A binder at this site faced a mixed chemical problem: it had to cover an exposed run of aliphatic and aromatic side chains while living alongside the arginines, lysine and carboxylates around them. Burying nonpolar surface pays, but burying a charge without a partner is costly. The target was a VOC domain-containing protein from Actinoplanes sp. TBRC 11911, and the binder was a nanobody.

Target sequence: MQILRTLVRIVVDSLDDSLPLFEDLTDTTGIRFPYREWQIGIAQDFLLVQIPAGTGPAWVIQALCVVDELSETLQTLTDGGAEILRGPTDVPSGRNIIARHSDGMVIEYLLPNADMAKLLQTAG

Starting nanobody: QVQLQESGGGLVQAGGSLRLSCAASGNIDSIYAMGWYRQAPGKEREFVAGINGDYTSYADSVKGRFTISRDNAKNTVYLQMNSLKPEDTAVYYCAAYSLLTFRAYWGQGTQVTVSS

The two are predicted to dock like this:
Amino acid sequence: MQILRTLVRIVVDSLDDSLPLFEDLTDTTGIRFPYREWQIGIAQDFLLVQIPAGTGPAWVIQALCVVDELSETLQTLTDGGAEILRGPTDVPSGRNIIARHSDGMVIEYLLPNADMAKLLQTAG
Amino acid sequence: QVQLQESGGGLVQAGGSLRLSCAASGNIDSIYAMGWYRQAPGKEREFVAGINGDYTSYADSVKGRFTISRDNAKNTVYLQMNSLKPEDTAVYYCAAYSLLTFRAYWGQGTQVTVSS
């Protein structure tokens, strides 16, 4: 089991107001796309989420960890005392687990779909 | 390792229409989301429209006039631009986000010029 990528997840009121700072800090052009009623903005390892007012979840995900395997991830989380808030659940990008760690951090662990996982194993 | 090629730009009168195309090649199965951006002379690049599966989003300045769509069989994303205004004049860029590399890939851009 490996964490292949970690993204910092930030809930914002407006991508127009918030994304430019991260574009400047990373010296990248950010991209944007929708997911359900959310607007997602990404600059390098920063993942900004614009959520409509009054519709956000009760807990705020603080990081997204892309993993190569979920069974060992789940066992490691539960052995470490984490609370599984959701999952394993199928999502459009693969299969995920959302866990609250003992210090209160909420982290999403995403296994990309099978085709993506195979490609990640061979990426040089 | 995704290549994007825009087409369909050109000169058009205000009130007219254009359809931009963005053909994707390479590791297309890794593409999670795609979108259109534009940059006018002397201005910063701005978001125009995005698509992720059945979900779409638009900048306020183009809502009701522009429509983004995707043809998965052709691996192509379109931007239908109606009721064009001179302020829509810009280089239009296509972008794709890959879940394989966790990177954005950009096209070379296509010029759209709207004359008054």
């Amino acid at each position: 089991m490996q964490i292949l990528r970690t993204l910092v997840r930030i809930v914002v009121d407006s991508l127009d107001d918030s994304l430019p700072l991260f574009e400047d800090l990373t010296d990248t052009t950010g991209i944007r796309f929708p997911y359900r009623e959310w607007q997602i903005g990404i600059a390098q390892d920063f993942l900004l989420v614009q959520i409509p007012a009054g519709t956000g979840p009760a807990w705020v995900i603080q990081a997204l960890c892309v993993v190569d395997e979920l069974s060992e991830t789940l066992q490691t989380l539960t052995d470490g005392g984490a609370e599984i808030l959701r999952g394993p659940t199928d999502v459009p990008s693969g299969r995920n687990i959302i866990a609250r760690h003992s210090d209160g951090m909420v982290i999403e662990y995403l296994l990309p779909n099978a085709d993506m996982a195979k490609l990640l194993q061979t990426a040089g | 390792q995704v290549q994007l090629q825009e087409s369909g730009g050109g000169l058009v009168q205000a009130g007219g229409s254009l359809r931009l195309s963005c053909a994707a090649s390479g590791n297309i199965d890794s593409i999670y989301a795609m979108g259109w951006y534009r940059q006018a002379p002397g201005k910063e690049r701005e978001f125009v429209a995005g698509i992720n599966g059945d979900y779409t989003s638009y900048a306020d300045s183009v809502k009701g006039r522009f429509t983004i769509s995707r043809d998965n069989a052709k691996n192509t994303v379109y931007l239908q631009m109606n009721s064009l205004k001179p302020e829509d004049t810009a280089v239009y860029y296509c972008a794709a986000y890959s879940l394989l590399t966790f990177r954005a890939y950009w096209g070379q851009g296509t010029q759209v010029t709207v004359s008054s």

Residues are numbered sequentially along each chain, not by an antibody scheme. All structures here were predicted, and every effect on binding was estimated from those models rather than measured.

In the starting model, the nanobody's framework residues Y37, R45, F47 and W106 lay along the target's T29, I31 and R32. CDR1 met target F33 and S93, while CDR2 covered target P34 through R36. CDR3 reached from target I31 across R5 and V66 to the helix bearing M116 and L119. Each design was compared with the template, meaning the best design up to that point, initially the starting nanobody. Substitutions always refer to the binder.

The first design combined A33->R, Y55->I and F102->R, and predicted affinity fell sharply. In the template, A33 of CDR1 sat against target F33, Y55 of CDR2 covered target P34, Y35 and R36, and F102 of CDR3 rested on target R5 and V66, with a backbone hydrogen bond to R5. The variant could not be placed reliably, so its contacts were unknown. Arginine may have been too large at 33 or repelled by target R5 at 102, but the three effects could not be separated.

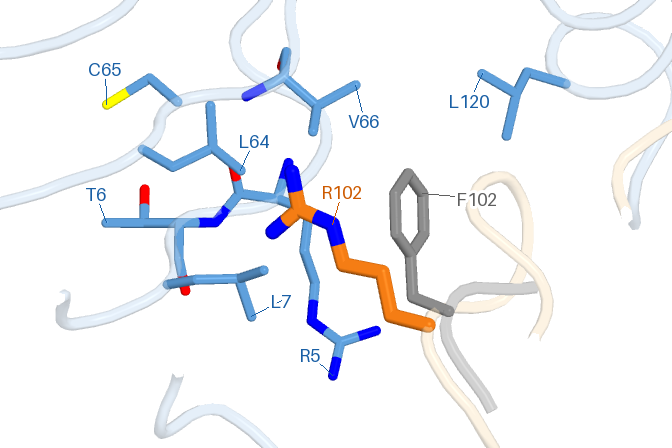
F102->R near target R5, L7 and V66, overlaid on the template's pose, with the old side chain gray, the new one orange and target residues blue. Dashes in these pictures mark polar contacts in a single prediction; the text follows the consensus of the predictions, so the two can differ.

The design carrying S30->D, Y55->L and L100->I was predicted to bind more tightly. S30 in CDR1 had lacked a steady partner, whereas D30 formed a salt bridge with target K118. L55 kept the tyrosine's contacts with target P34, Y35 and R36, so these did not require an aromatic ring. In CDR3, I100 stayed on target L119 and exchanged M116 for A114. Framework D60 also came near target D16, a like-charge pairing. The salt bridge was a plausible contributor, though no substitution was tested alone. All three entered the template.

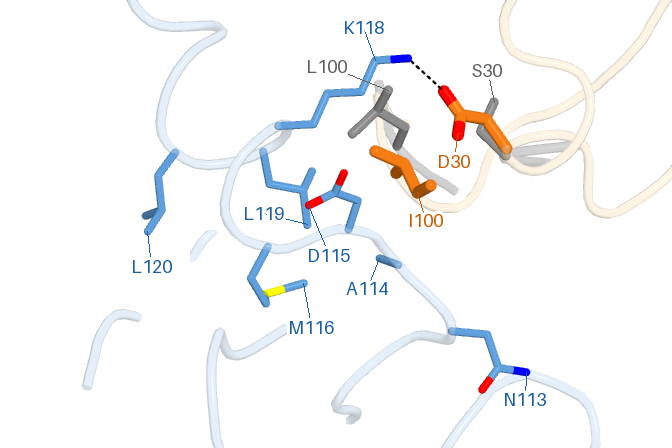
L100->I and S30->D beside target A114, M116, K118 and L119.

G50->E, made alone, was strongly disfavored by the calculation. This CDR2 glycine had only grazed target R32 and P34, and the variant had no dependable docking arrangement. A glutamate near an arginine might look attractive, but glycine often marks a place with no room for a side chain. Crowding or a buried carboxylate probably outweighed any attraction.

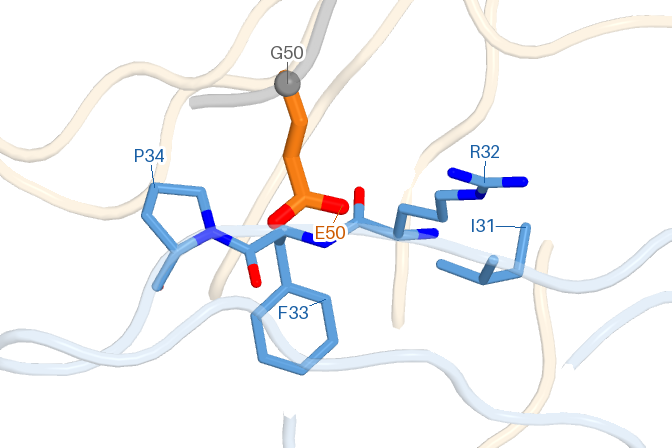
G50->E near target R32, F33 and P34, overlaid on the template's pose.

With N27->K, L55->D and L99->F, predicted affinity was much lower. N27 of CDR1 had brushed target K118, L55 had covered target P34 through R36, and L99 of CDR3 had touched target S93. The modelled complex was too uncertain to supply new contacts. Lysine may have put like charges together, aspartate removed a nonpolar cover, and phenylalanine added bulk; any of these could have mattered.

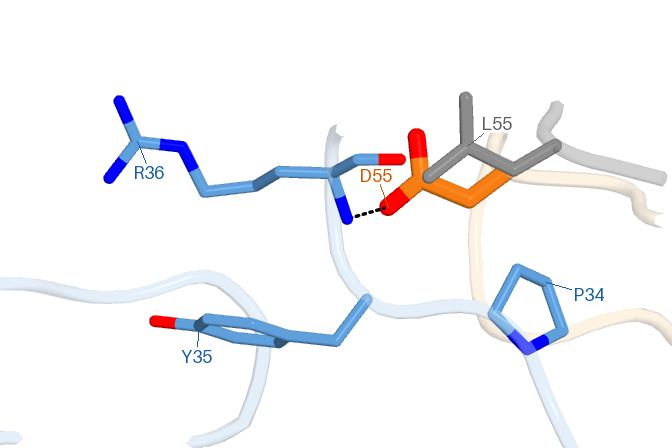
L55->D beside target P34, Y35 and R36.

The single substitution A104->F gave a design that scored far below the template. The CDR3 alanine had rested on target I31, which binder Y37, Y97 and W106 also contacted. No trustworthy binding mode emerged for the variant. Although phenylalanine suits isoleucine chemically, the likely problem was space, since a methyl group among those aromatic rings may have been all that fitted.

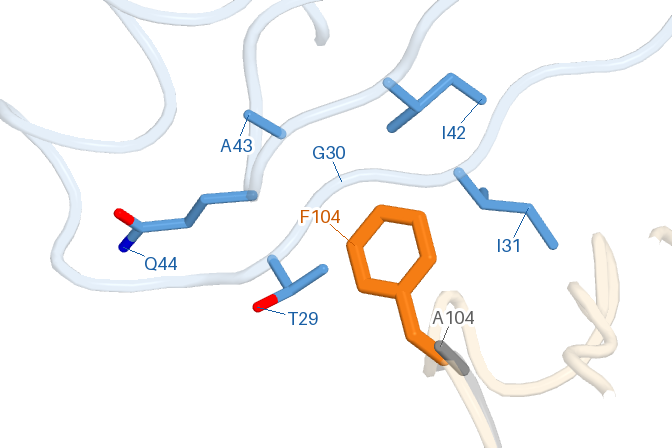
A104->F near target T29, I31 and I42.

Combining D30->E, S57->K and F102->D made predicted affinity fall steeply. The template's D30 had paired with target K118, S57 of CDR2 had touched target P34 and hydrogen-bonded to Q39, and F102 had lain on target R5 and V66. The variant's position remained unresolved. Glutamate preserved the charge at 30, so the long lysine in a serine's place and the carboxylate beside a valine were more obvious suspects, though neither was isolated.

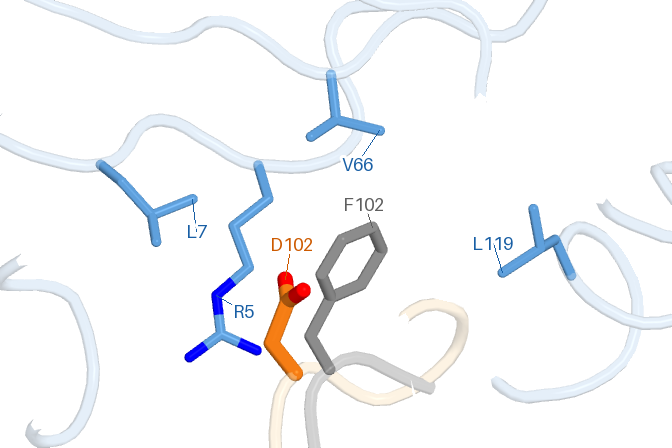
F102->D near target R5, L7 and V66, overlaid on the template's pose.

The design with Y97->W, I100->T and F102->D, all in CDR3, was predicted to bind far more weakly. Y97 had contacted target I31 and I42, I100 target A114 and L119, and F102 target R5 and V66. Again there was no credible model of the new interface. The substitutions enlarged one side chain and made two hydrophobic ones polar. F102->D had now appeared in two poorly scoring designs, which raised suspicion without establishing its role.

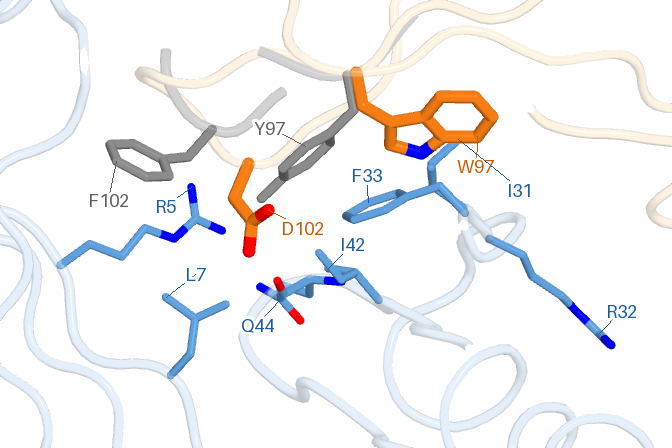
Y97->W and F102->D near target R5, I31 and I42, overlaid on the template's pose.

For D30->S, S57->I and F102->H together, predicted affinity was far below the template's. Serine at 30 gave up the charge that had paired with target K118, isoleucine at 57 lacked a hydroxyl to offer target Q39, and histidine put a more polar ring where F102 had met target R5 and V66. The prediction did not settle on a complex. Because the starting nanobody had docked with S30, that reversal seemed unlikely to be the whole explanation.

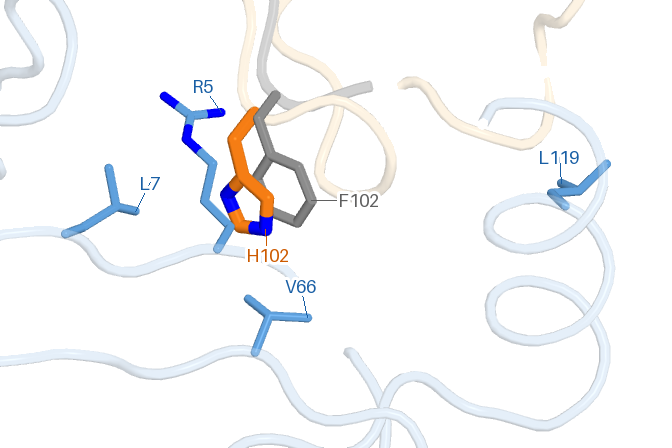
F102->H beside target R5, L7 and V66.

F102->P, on its own, was favored by the calculation. The binder shifted, and P102 lay against target Q44 instead of R5 and V66. Target R5 gained hydrogen bonds from binder Y97 and the backbone of L99, while framework N72 reached target Q121. In exchange, D30 lost its salt bridge to target K118, L99 left target S93, and I100 left target A114.

Proline restricts the backbone, and it may have held CDR3 in a shape that engaged target R5 better. The result also showed that neither the phenylalanine nor the salt bridge was indispensable in the models. P102 joined the template.

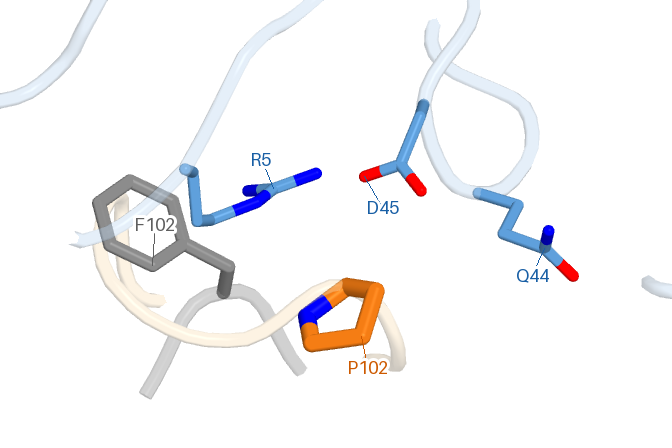
F102->P near target R5, Q44 and D45, with the old binder overlaid on the new pose.

The next design made D54->N in CDR2, and predicted affinity dropped a long way. D54 had made only a glancing contact with target A123, and the variant could not be docked with confidence. Asparagine keeps nearly the same shape and removes the charge. The contacts did not explain so large an effect.

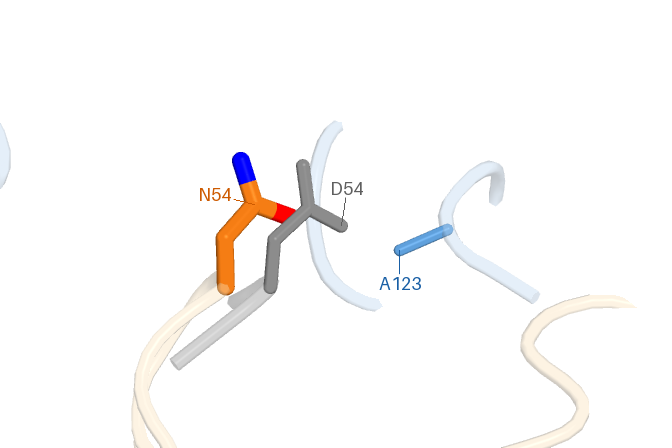
D54->N near target A123, overlaid on the template's pose.

D54->W was heavily disfavored by the calculation. It replaced the same lightly engaged aspartate near target A123 with a large aromatic group, and again the placement was uncertain. Since a similar-sized amide and a bulky ring both fared poorly, the aspartate may have mattered for its charge or for the shape of CDR2.

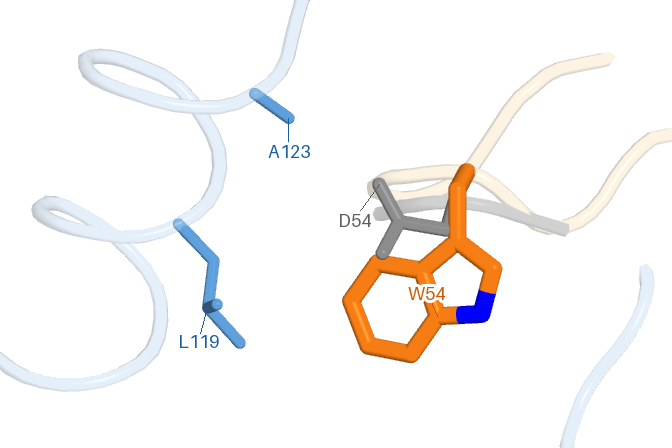
D54->W near target L119 and A123, overlaid on the template's pose.

With T101->K in CDR3, predicted affinity rose. Threonine and lysine both hydrogen-bonded to target R5 through the backbone, and the only other contact change was that binder N72 left target Q121. The contacts therefore did not account for the gain. A backbone bond can survive a change of side chain, which may be why a positive residue was tolerated so near an arginine. K101 was carried into the template.

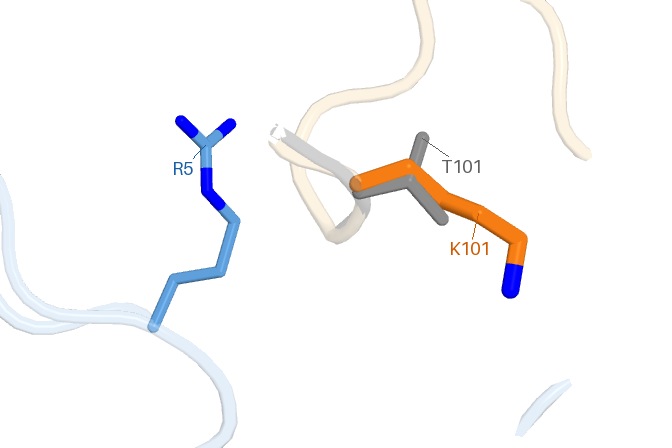
T101->K beside target R5.

A design bearing N52->R, L55->M and L99->Y scored well below the template, by a large margin. N52 of CDR2 had touched target F33 and P34 and hydrogen-bonded to the P34 backbone. L55 had covered target P34 through R36, and L99 now lay on target P112 while bonding through its backbone to R5. No reliable complex was obtained. Losing the short, well-placed amide at 52 was a plausible cause, but the other substitutions may have contributed.

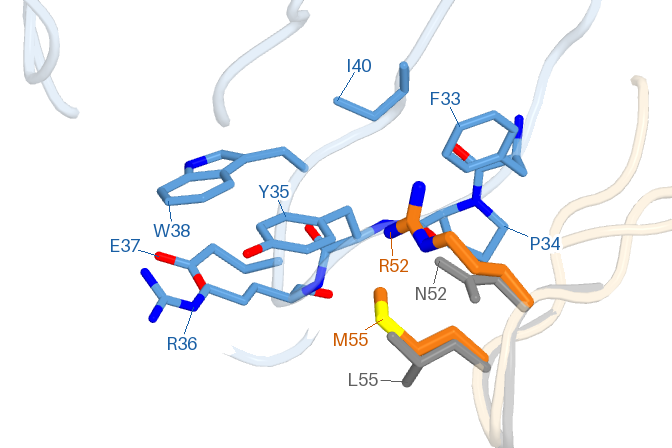
N52->R and L55->M near target F33, P34, Y35 and R36, overlaid on the template's pose.

L55->V was predicted to bind more weakly. Leucine had spanned target P34, Y35 and R36, whereas valine reached only P34. Both are nonpolar, so this comparison pointed to reach: tyrosine and leucine could cover the whole segment, and the shorter, beta-branched valine apparently could not.

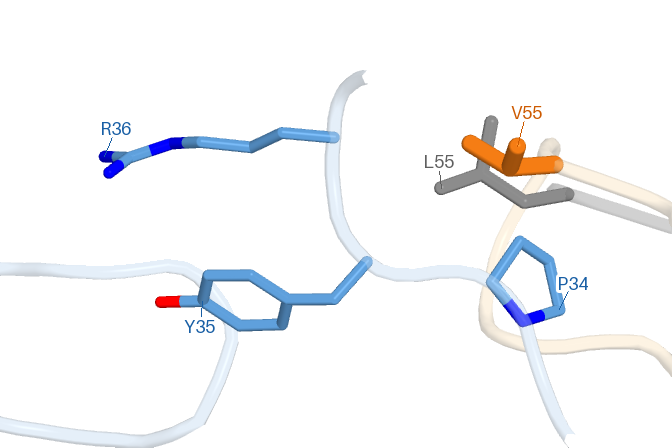
L55->V beside target P34, Y35 and R36.

When I100->R, K101->V and P102->R were made together, predicted affinity fell greatly. The binder moved. I100 had nestled against target L4, M116 and L119, but R100 lay along target Q121 through A123, with a backbone-to-backbone hydrogen bond to L119. V101 lost the bond to target R5. R102 touched target Q44 and formed a salt bridge with D45, yet also pressed its charge against R5.

Elsewhere, binder Y32 traded target S93 for M116, and L99 picked up target M116 and L119. Binder Y97 lost both its hydrogen bond to target R5 and its contact with F33. The new contacts apparently could not repay the disruption around R5, although the blame could not be assigned to one substitution.

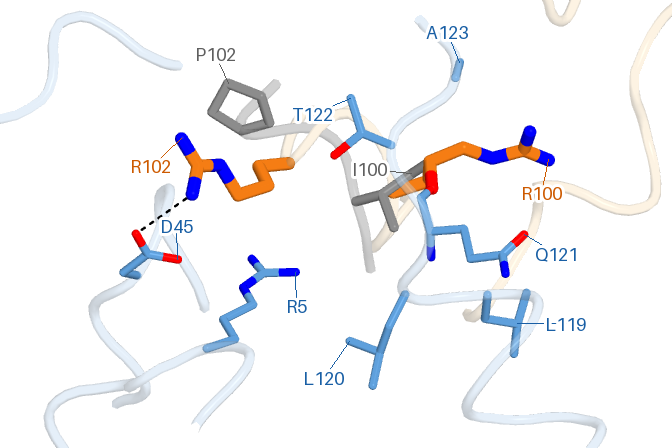
I100->R and P102->R near target R5, D45 and L119 through A123, with the old binder overlaid on the new pose.

The combination of D30->W, S57->R and P102->S had a much lower predicted affinity. In the template, D30 had touched target L119, S57 had met target P34 and Q39, and P102 had rested on target Q44. The variant's contacts could not be read with confidence. Two small residues became large, and the proline's constraint was removed, so both crowding and a looser CDR3 were possible.

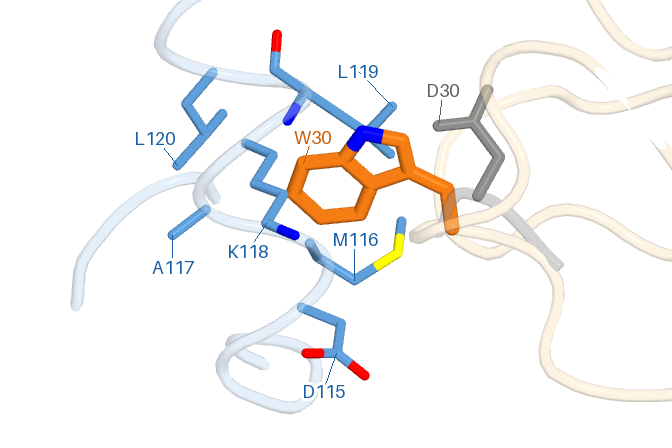
D30->W near target D115, K118 and L119, overlaid on the template's pose.

Y32->D in CDR1 was strongly disfavored by the calculation. The tyrosine had lain against target F33 and S93, and the variant found no convincing placement. Aspartate removed a broad aromatic surface and offered a charge to a phenyl ring, which probably explained the loss.

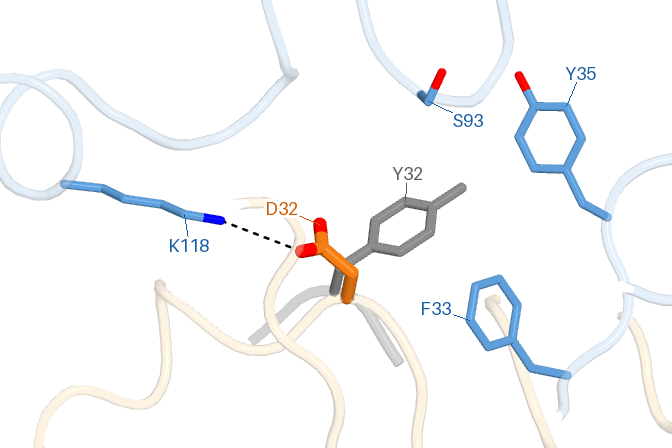
Y32->D near target F33, Y35 and S93.

The best design overall was the template carrying S30->D, Y55->L, L100->I, T101->K and F102->P. It scored far above the starting nanobody, and its interface was predicted with confidence.

Final nanobody: QVQLQESGGGLVQAGGSLRLSCAASGNIDDIYAMGWYRQAPGKEREFVAGINGDLTSYADSVKGRFTISRDNAKNTVYLQMNSLKPEDTAVYYCAAYSLIKPRAYWGQGTQVTVSS

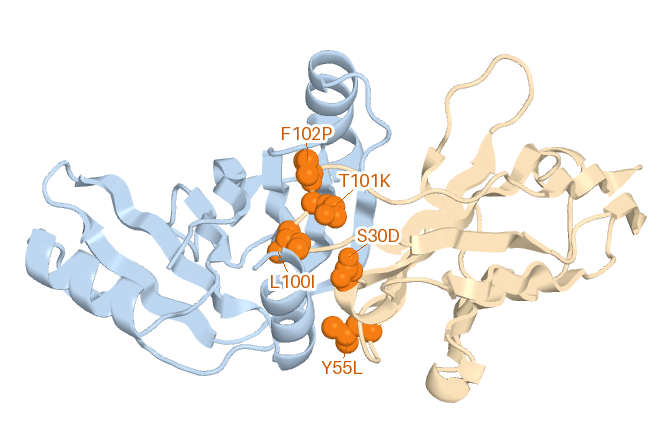
The whole final complex, with the target pale blue, the binder pale orange and side chains that differ from the start as orange spheres.

Taken together, the predictions favored a close, largely nonpolar cover over target I31 through R36. Binder Y37, Y97, A104 and W106 surrounded target I31, while Y32 and A33 met target F33. The models preferred an aromatic residue to a carboxylate at binder 32, small residues at 50 and 104, and a side chain with leucine's reach at 55. Short polar residues at 52 and 57 supplied hydrogen bonds to the target's P34 backbone and Q39, though they were changed only in combinations. Aspartate was preferred at 54 for reasons the contacts left unclear.

In CDR3, the predictions favored proline at 102 and lysine at 101, with Y97 and the backbones of 99 and 101 hydrogen-bonding to target R5, and an aliphatic residue at 100 against target L4, M116 and L119. Charge pairing was a weaker guide: the best design had no salt bridge and retained like-charge approaches between binder D29, E44 and D60 and target D115, D24 and D16, respectively. The changes to avoid, by these calculations, were adding bulk at the small positions, shortening or charging the nonpolar cover, and trading the hydrogen bonds around target R5 for a new salt bridge.